Starting nanobody (VHH): EVQLVESGGGLVQPGGSLRLSCAASDYISSIDEAGWYRQAPGKGREFVAAINIVGNTNYADSVKGRFTISRDNSKNTVYLQMNSLRAEDTAVYYCAAVSGGRPPKSYWGQGTQVTVSS
Target, a contact-dependent growth inhibition system immunity protein from Burkholderiales: MLDFWGGSVMGVHRILRCLFSACLNQDFDLIFGTADDAIRAFFDHGSRDEVLAAIEEIRAIVNMNLQESEAQKLILEDLGSCYYYPADWPSAALWLNHVVGLLGG

This is the structural model for those sequences.
């Protein structure tokens, strides 16, 4: 039985968790080349509804206005991204807004 | 060493307006993504607005409808138009950006003070 945080957090960010854990998995650079190309593959192969849902979930996260350490935990641990965005991006919000751009948003 | 430089901060009355600008101190390749953050005394840094390379924007709920982020690609400059300012908007405002090089390189500004006094 899912507890509150497991079911609630997973349900709110379901599409984004799928995107990050599947497309930005531990082998994303071997499979896709770059994190951007992994996101583009999701755009190319995902349904329109899934892409729109991912955009809305990203915007909801940015609007939570999390401290950077909280955003890193959410993205890298809870949502399962193996792409370590802090190495290339000054904040989660800038990287996530970039991802929205890649998804056509 | 390249840094972002914010300008346009200052003291303003509630309900007033300010426009912040953000530009590089020296040459960088194109700014691909940029955003504004703010930090009030004793608080953590808070996201305000972002604009991506295609011009799509995102705003914190607290500023939506009052603040507008924009960019001028010919000047490699990012702006924040702040209208209907409130006391709770008082903070140091920081610009952050990513250049389009490979690898991408991130930059922060040193901040500009905005004070909204009643």
């Amino acid at each position: 039985m899912l507890d509150f945080w497991g079911g609630s957090v997973m349900g709110v960010h379901r599409i984004l968790r799928c995107l990050f854990s599947a497309c930005l998995n531990q082998d994303f650079d071997l499979i896709f080349g770059t994190a951007d190309d992994a996101i583009r593959a999701f755009f190319d192969h995902g349904s329109r509804d899934e892409v729109l849902a991912a955009i809305e979930e990203i915007r909801a996260i940015v609007n939570m206005n999390l401290q950077e350490s909280e955003a890193q935990k959410l993205i890298l641990e809870d949502l399962g991204s193996c792409y370590y965005y802090p190495a290339d991006w000054p904040s989660a919000a800038l990287w996530l807004n970039h991802v929205v751009g890649l998804l056509g948003g | 060493e390249v840094q972002l430089v914010e300008s346009g901060g200052g003291l303003v009355q509630p309900g007033g307006s300010l426009r912040l600008s953000c530009a590089a101190s020296d040459y960088i390749s194109s700014i691909d993504e940029a955003g504004w953050y703010r930090q009030a005394p004793g608080k953590g840094r808070e996201f305000v607005a972002a604009i991506n390379i295609v011009g799509n924007t995102n705003y914190a709920d607290s500023v939506k409808g009052r603040f507008t982020i924009s960019r001028d690609n010919s000047k490699n400059t990012v702006y924040l138009q702040m209208n209907s300012l409130r006391a709770e908007d008082t903070a140091v405002y920081y610009c952050a950006a990513v250049s389009g090089g490979r690898p991408p390189k991130s930059y922060w500004g040193q901040g500009t003070q905005v004070t909204v006094s009643s």

Immunity proteins of this kind protect a bacterium from the toxins its own relatives deliver. Residues are numbered sequentially along each chain as shown, so the nanobody numbers follow no antibody scheme. Every structure and every verdict on binding below comes from computation; nothing here has been measured.

The site is a mixed surface. Helices supply Val62, Asp88, Ala93, Leu94, Asn97 and His98, and loops supply Asn65, Trp89, Pro90, Ser91 and Gly105. In the starting design, the binder's CDR3 lies against the target's Asp88, Trp89 and Pro90 through Ala96, Val98, Pro104 and Ser106. CDR1 contributes Glu33, which packs on Trp89 and His98 and hydrogen-bonds to His98. CDR2 covers the other end: Ala50 and Asn52 pack on Asn97, the Asn52 side chain also hydrogen-bonds to the Asn97 backbone, and Asn56 reaches the backbone of Gly105. The framework takes part too, with Tyr37 on Ser91 and Leu94, Phe47 on Val62 and Ala93, and Trp108 on Pro90.

## Variant 1: R102M

This CDR3 swap trades a long, positively charged side chain for a long, neutral one. In the starting design, Arg102 only grazes the target's Thr34.

The variant is predicted to bind worse, so the starting design remains the running best. The model gives no dependable placement for Met102. Losing the positive charge may matter, but the slight contact with Thr34 doesn't explain the result.

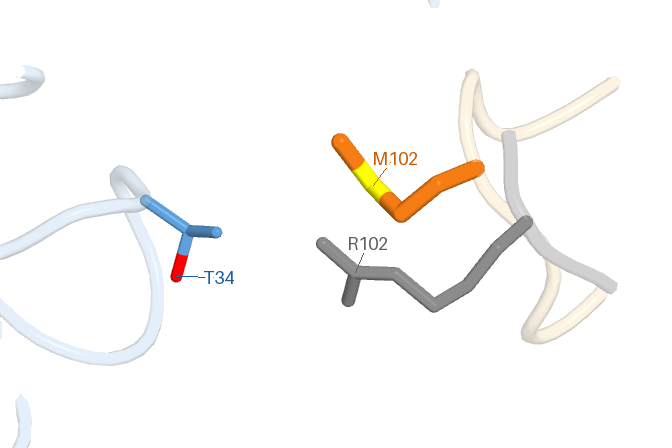
Binder R102M laid onto the earlier design's pose, near target Thr34 (old side chain gray, new one orange, target blue). Dashes in these pictures mark polar contacts in a single prediction; a bond that most other predictions lack is treated as absent in the text.

## Variant 2: I51T

Ile51, in CDR2, lightly touches the target's Asn97. Threonine is also branched, but smaller and more polar.

Predicted affinity is essentially unchanged, and the starting design stays in place. Thr51 has no lasting contact with the target. Since isoleucine was contributing so little there, a neutral result is plausible.

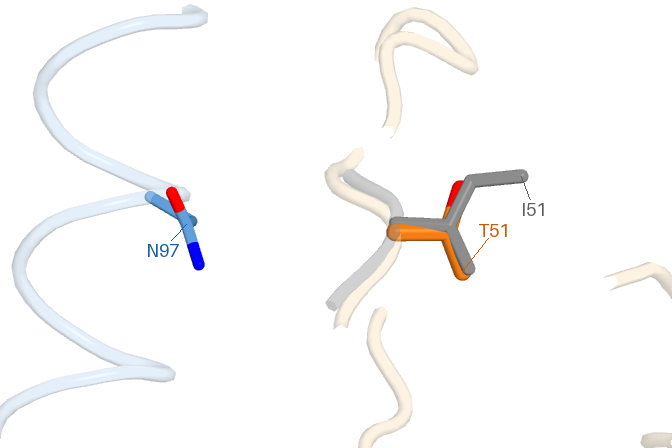
Binder I51T, with target Asn97.

## Variant 3: S106A

Ser106 sits late in CDR3 and packs on the target's Trp89 and Pro90. Alanine removes its hydroxyl and keeps a small side chain.

The variant ranks lower than the running best and is set aside. Its interface isn't modelled reliably enough to say what Ala106 touches. Loss of the polar group is one possible reason, though the original contacts show only packing.

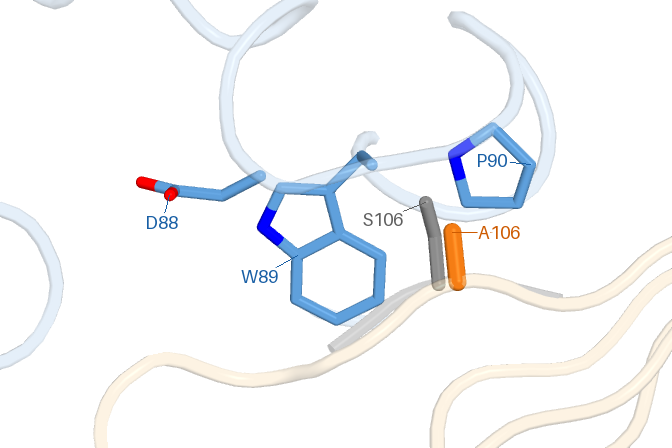
Binder S106A, with target Asp88, Trp89 and Pro90.

## Variant 4: S106L

The same serine, still packed on Trp89 and Pro90 of the target, now becomes leucine, which is much larger and fully hydrophobic.

Predicted binding is weaker, and the starting design is kept. Leu106 has no trustworthy position in the model. The added bulk may be hard to fit here, even beside a tryptophan and a proline.

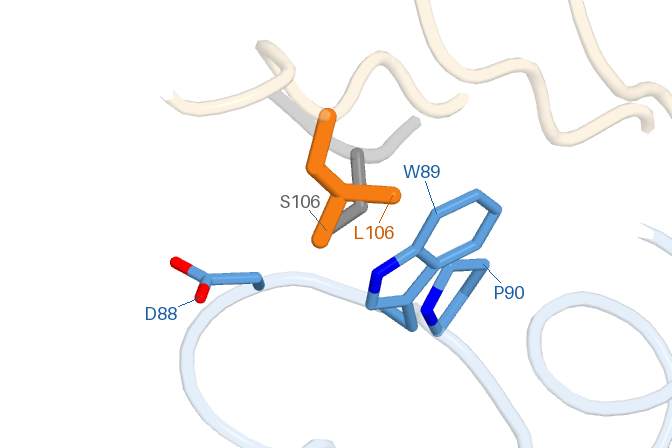
Binder S106L, with target Asp88, Trp89 and Pro90.

## Variant 5: N56I

Asn56 lies in CDR2, where its side chain hydrogen-bonds to the backbone of the target's Gly105. Isoleucine cannot make that side-chain bond, but it offers a greasy surface.

The predicted effect is positive, and N56I becomes the running best. Ile56 packs on the target's Val100, while its own backbone hydrogen-bonds to Asn97. Hydrophobic contact with the valine probably outweighs the lost polar bond.

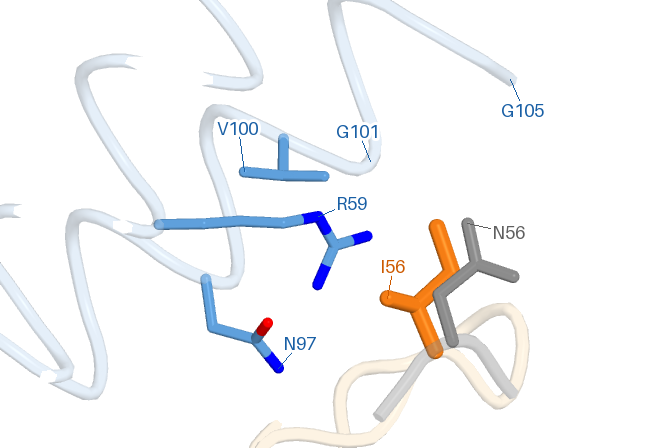
Binder N56I, with target Arg59, Asn97, Val100, Gly101 and Gly105.

## Variant 6: P103S

Pro103 is a CDR3 residue that just reaches the target's Asp88. Serine is smaller, polar and less rigid in its backbone.

Against the running best, this variant is predicted to bind worse, so proline stays. Ser103 keeps no stable contact with the target. A looser loop could be the cause, since the contact given up was minor.

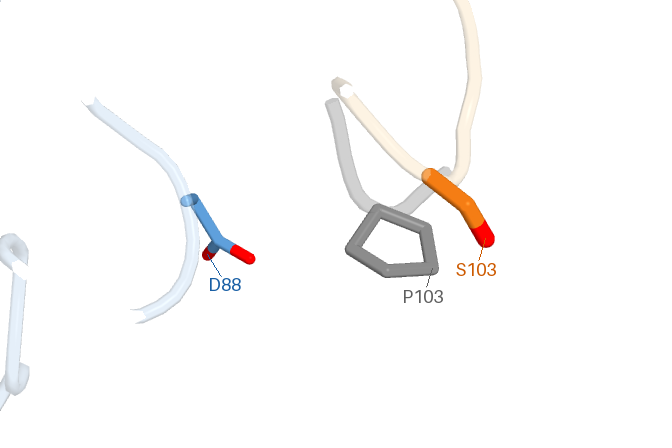
Binder P103S, with target Asp88.

## Variant 7: I51S

Position 51 in CDR2 is changed again, this time to serine, which is smaller than threonine and lacks its methyl group. The isoleucine still makes only light contact with the target's Asn97.

Predicted affinity decreases, and Ile51 is retained. Ser51 touches Asn97 as lightly as before. Elsewhere, the binder's Glu46 gains packing on Asn65, but Pro104 loses Asp88 and Ser106 loses Trp89. Serine may simply be too small to support the loop, whereas threonine was tolerated in the starting design.

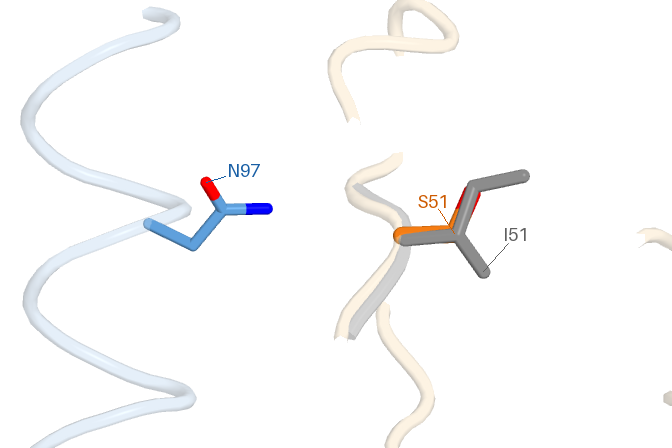
Binder I51S, with target Asn97.

## Variant 8: A34S

Ala34 is in CDR1, with a faint contact to the target's Leu94. Serine adds a single hydroxyl.

The variant ranks far lower, and alanine is kept. No reliable pose is available for Ser34. A polar group near a leucine is unfavorable in principle, but the contacts don't account for so large a drop.

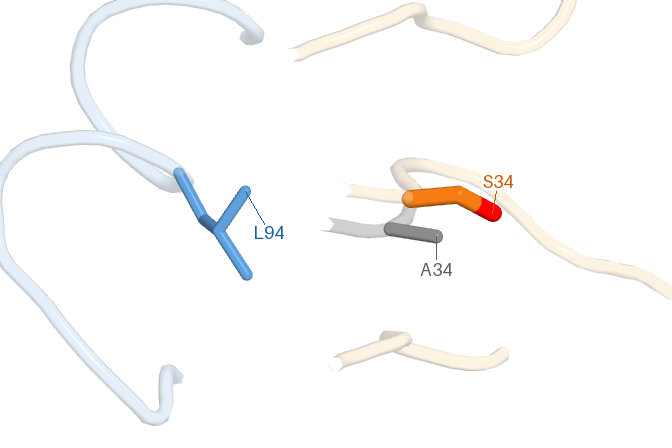
Binder A34S, with target Leu94.

## Variant 9: V98Y

Val98 is central to CDR3 and packs on the target's Trp89 and Pro90. Tyrosine brings an aromatic ring and considerably more volume.

The predicted effect is strongly negative, so the running best still carries Val98. The model cannot place Tyr98 with confidence. The likeliest problem is size, as an aromatic residue would otherwise seem a reasonable neighbor for tryptophan and proline.

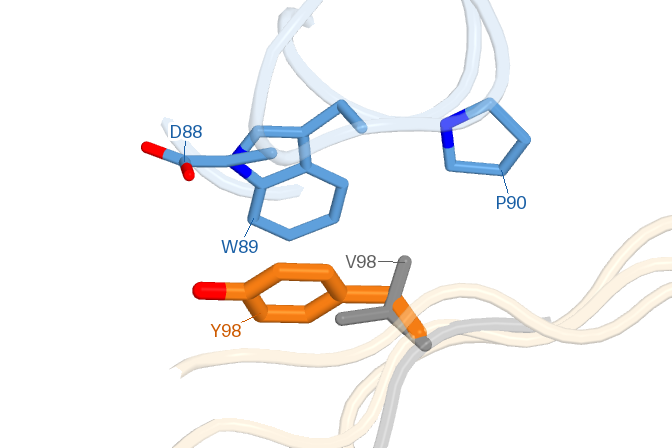
Binder V98Y, with target Asp88, Trp89 and Pro90.

## Variant 10: A97R

Next to that valine, Ala97 makes slight contact with the target's Pro90 and Leu94. Arginine replaces it with a long, charged side chain.

Predicted binding is much weaker, and the swap is dropped. Arg97 has no believable placement. Bulk and charge beside a proline and a leucine are both plausible reasons, and this variant cannot separate them.

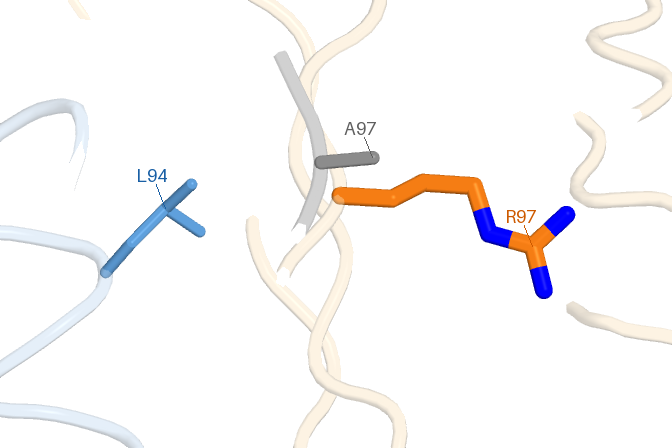
Binder A97R, with target Leu94.

## Variant 11: A50R

Ala50, at the start of CDR2, packs on the target's Asn97. Here, too, arginine takes the place of alanine.

This variant is predicted to bind far worse than the running best, which goes forward unaltered. Arg50 isn't confidently positioned. A small residue already in close contact probably leaves little space for a side chain this long.

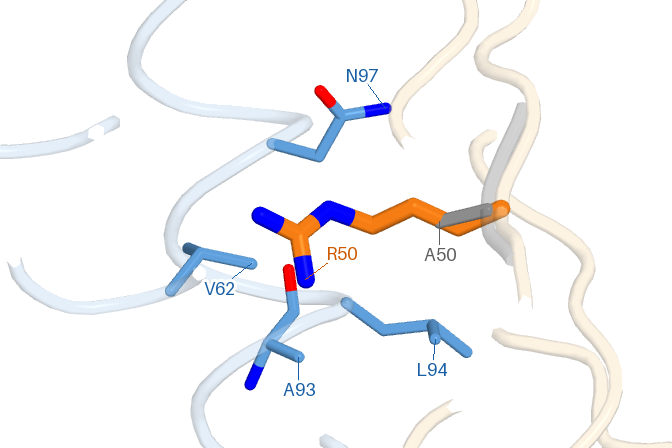
Binder A50R laid onto the earlier design's pose, with target Val62, Ala93, Leu94 and Asn97.

## Variant 12: V98L

Val98 is tested a second time, still packed on the target's Trp89 and Pro90. Leucine is a modest change: equally hydrophobic and one carbon larger.

Even so, the variant ranks far lower, and valine stays. The pose is again too uncertain to assign contacts to Leu98. With tyrosine failing in the same way, the position appears sensitive to side-chain size and shape, not just to hydrophobicity.

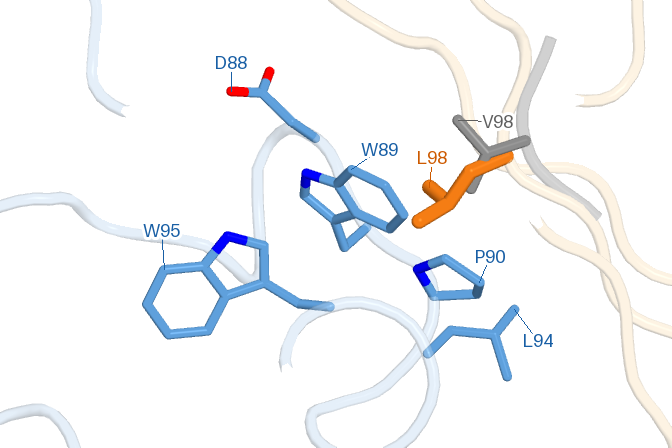
Binder V98L laid onto the earlier design's pose, with target Asp88, Trp89, Pro90, Leu94 and Trp95.

## Variant 13: K105R

Lys105 is a CDR3 residue with no lasting contact to the target. Arginine preserves its positive charge.

The predicted effect is neutral, and the running best keeps its lysine. Arg105 finds no steady partner either. A like-for-like charge swap away from the target would be expected to change little.

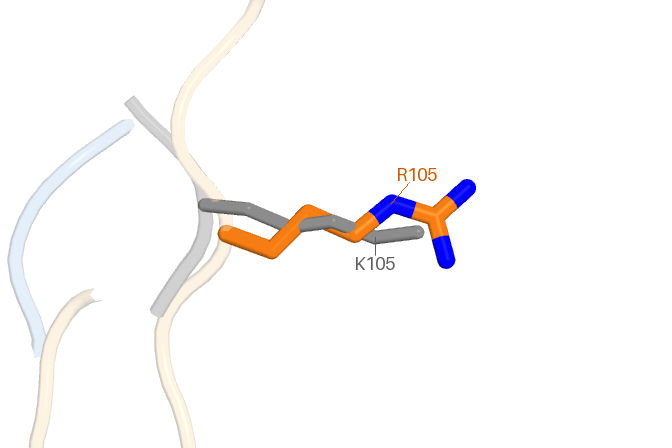
Binder K105R, with no target residue close enough to be drawn.

## Variant 14: S106G

Position 106 returns, now as glycine, which has no side chain at all. In the running best, Ser106 packs on the target's Trp89 and Pro90, a contact that glycine must largely surrender.

Predicted binding is stronger, and the running best now carries N56I + S106G. Gly106 makes only light contact with Asp88 and Pro90. Extra backbone freedom may help this stretch of CDR3 settle. Alanine, also small but less flexible, did not help, although it was tried before N56I was in place.

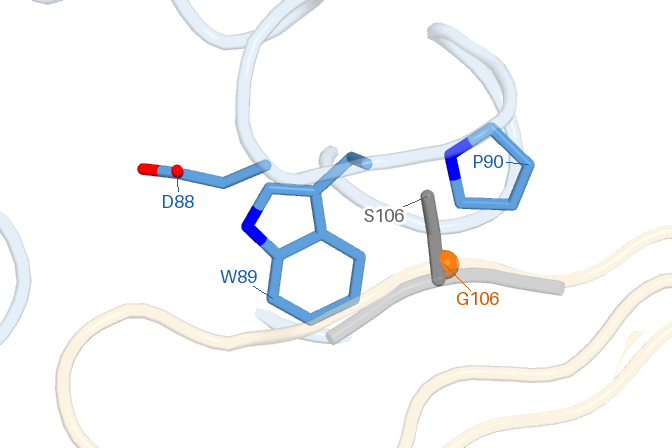
Binder S106G, with target Asp88, Trp89 and Pro90.

## Variant 15: G55D

Gly55 is in CDR2, beside Ile56, and has no stable contact with the target. Aspartate adds a negative charge.

The variant ranks level with the running best and isn't adopted. Asp55 is equally without a steady target contact, which fits the lack of a clear effect.

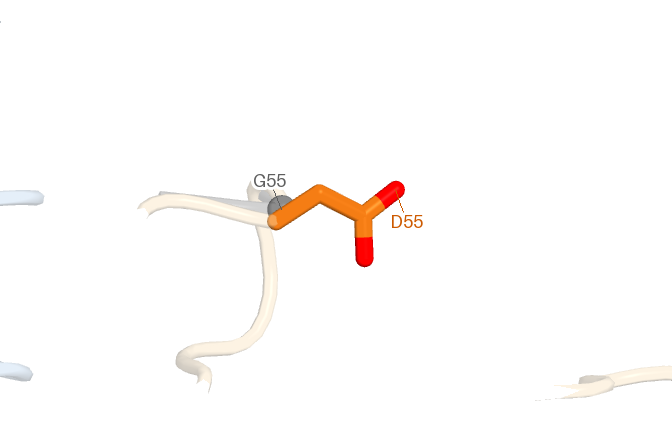
Binder G55D, with no target residue close enough to be drawn.

## Variant 16: G35R

Gly35, in CDR1, comes only just within reach of the target's Leu94. Arginine is the longest possible departure from having no side chain.

Predicted affinity decreases sharply, and glycine is kept. Arg35 cannot be placed with confidence. Its bulk and charge probably don't suit a close approach to leucine.

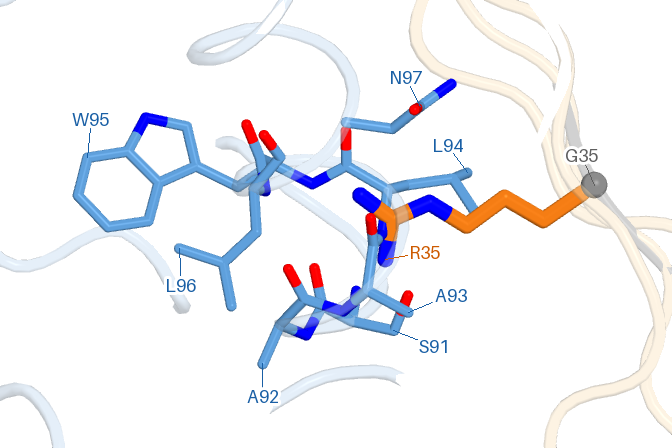
Binder G35R laid onto the earlier design's pose, with target Ser91, Ala92, Ala93, Leu94, Trp95, Leu96 and Asn97.

## Variant 17: G100L

Gly100 sits in the middle of CDR3 and has no steady contact with the target. Leucine gives this bare position a sizeable hydrophobic side chain.

The variant is predicted to bind much better, and the running best becomes N56I + S106G + G100L. Leu100 packs on the target's Trp89 and His98. New hydrophobic contact with those two rings is the likely source of the gain.

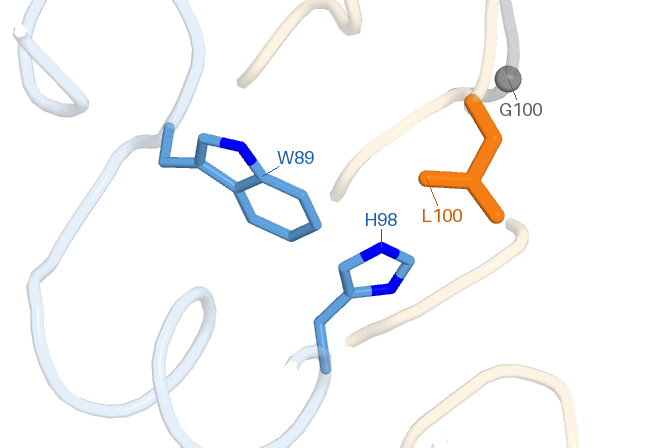
Binder G100L, with target Trp89 and His98.

## Variant 18: E33I

Glu33, in CDR1, packs on the target's Trp89 and His98 and hydrogen-bonds to His98. Isoleucine can pack, but its side chain cannot form that bond.

This variant is predicted to bind far worse, so Glu33 remains. Ile33 still packs on Trp89 and His98 and adds Leu94, yet the hydrogen bond is gone. In CDR2, Ile56 loses Val100 and Asn58 loses Val62. The missing polar interaction with His98 probably costs more than the added packing returns.

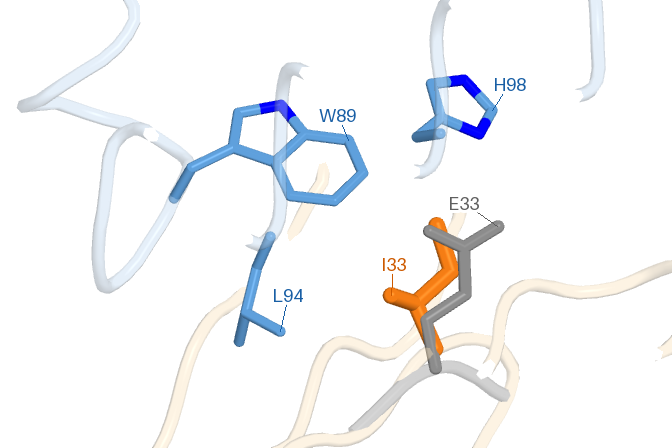
Binder E33I, with target Trp89, Leu94 and His98.

## The best design

The overall best is the starting nanobody with N56I + S106G + G100L, ranked far above the start by prediction.

Best design: EVQLVESGGGLVQPGGSLRLSCAASDYISSIDEAGWYRQAPGKGREFVAAINIVGITNYADSVKGRFTISRDNSKNTVYLQMNSLRAEDTAVYYCAAVSLGRPPKGYWGQGTQVTVSS

Its modelled interface is confident. Besides the contacts already described, Arg102 forms a salt bridge with the target's Asp37 and packs on Thr34, and the backbone of Gly106 hydrogen-bonds with that of Asp88.

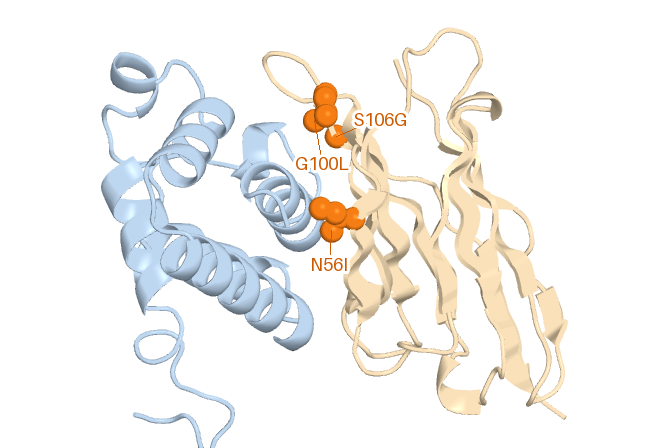
The whole complex, target pale blue and binder pale orange, with the side chains that differ from the start (N56I, G100L, S106G) as orange spheres.

## What this target wants from a binder

The predictions favor a CDR3 that covers the target's Trp89 and Pro90 with carefully sized hydrophobic residues. Position 98 should stay valine, since both leucine and tyrosine are predicted to be far worse. Position 100 favors leucine over glycine, reaching Trp89 and His98. Position 106 favors glycine; alanine and leucine both ranked below serine, though in the starting design.

Opposite His98, position 33 needs a side chain that can hydrogen-bond as well as pack, and glutamate does both. In CDR2, position 56 favors a hydrophobic side chain against Val100.

Where the binder runs close to the target, small residues should stay small. Arginine at 35, 50 or 97 is predicted to be very damaging, and so is even serine at 34. Arg102 and Pro103 are also best kept, the arginine plausibly for its charge near Asp37. Position 51 accepts threonine but not serine, with the caveat that the two were tested in different backgrounds.

Positions 55 and 105 lie off the interface, and the swaps tried there made no clear difference. Tyr37, Phe47, Asn52 and Trp108 make substantial modelled contacts but were never varied, so their importance is inferred from the structure alone.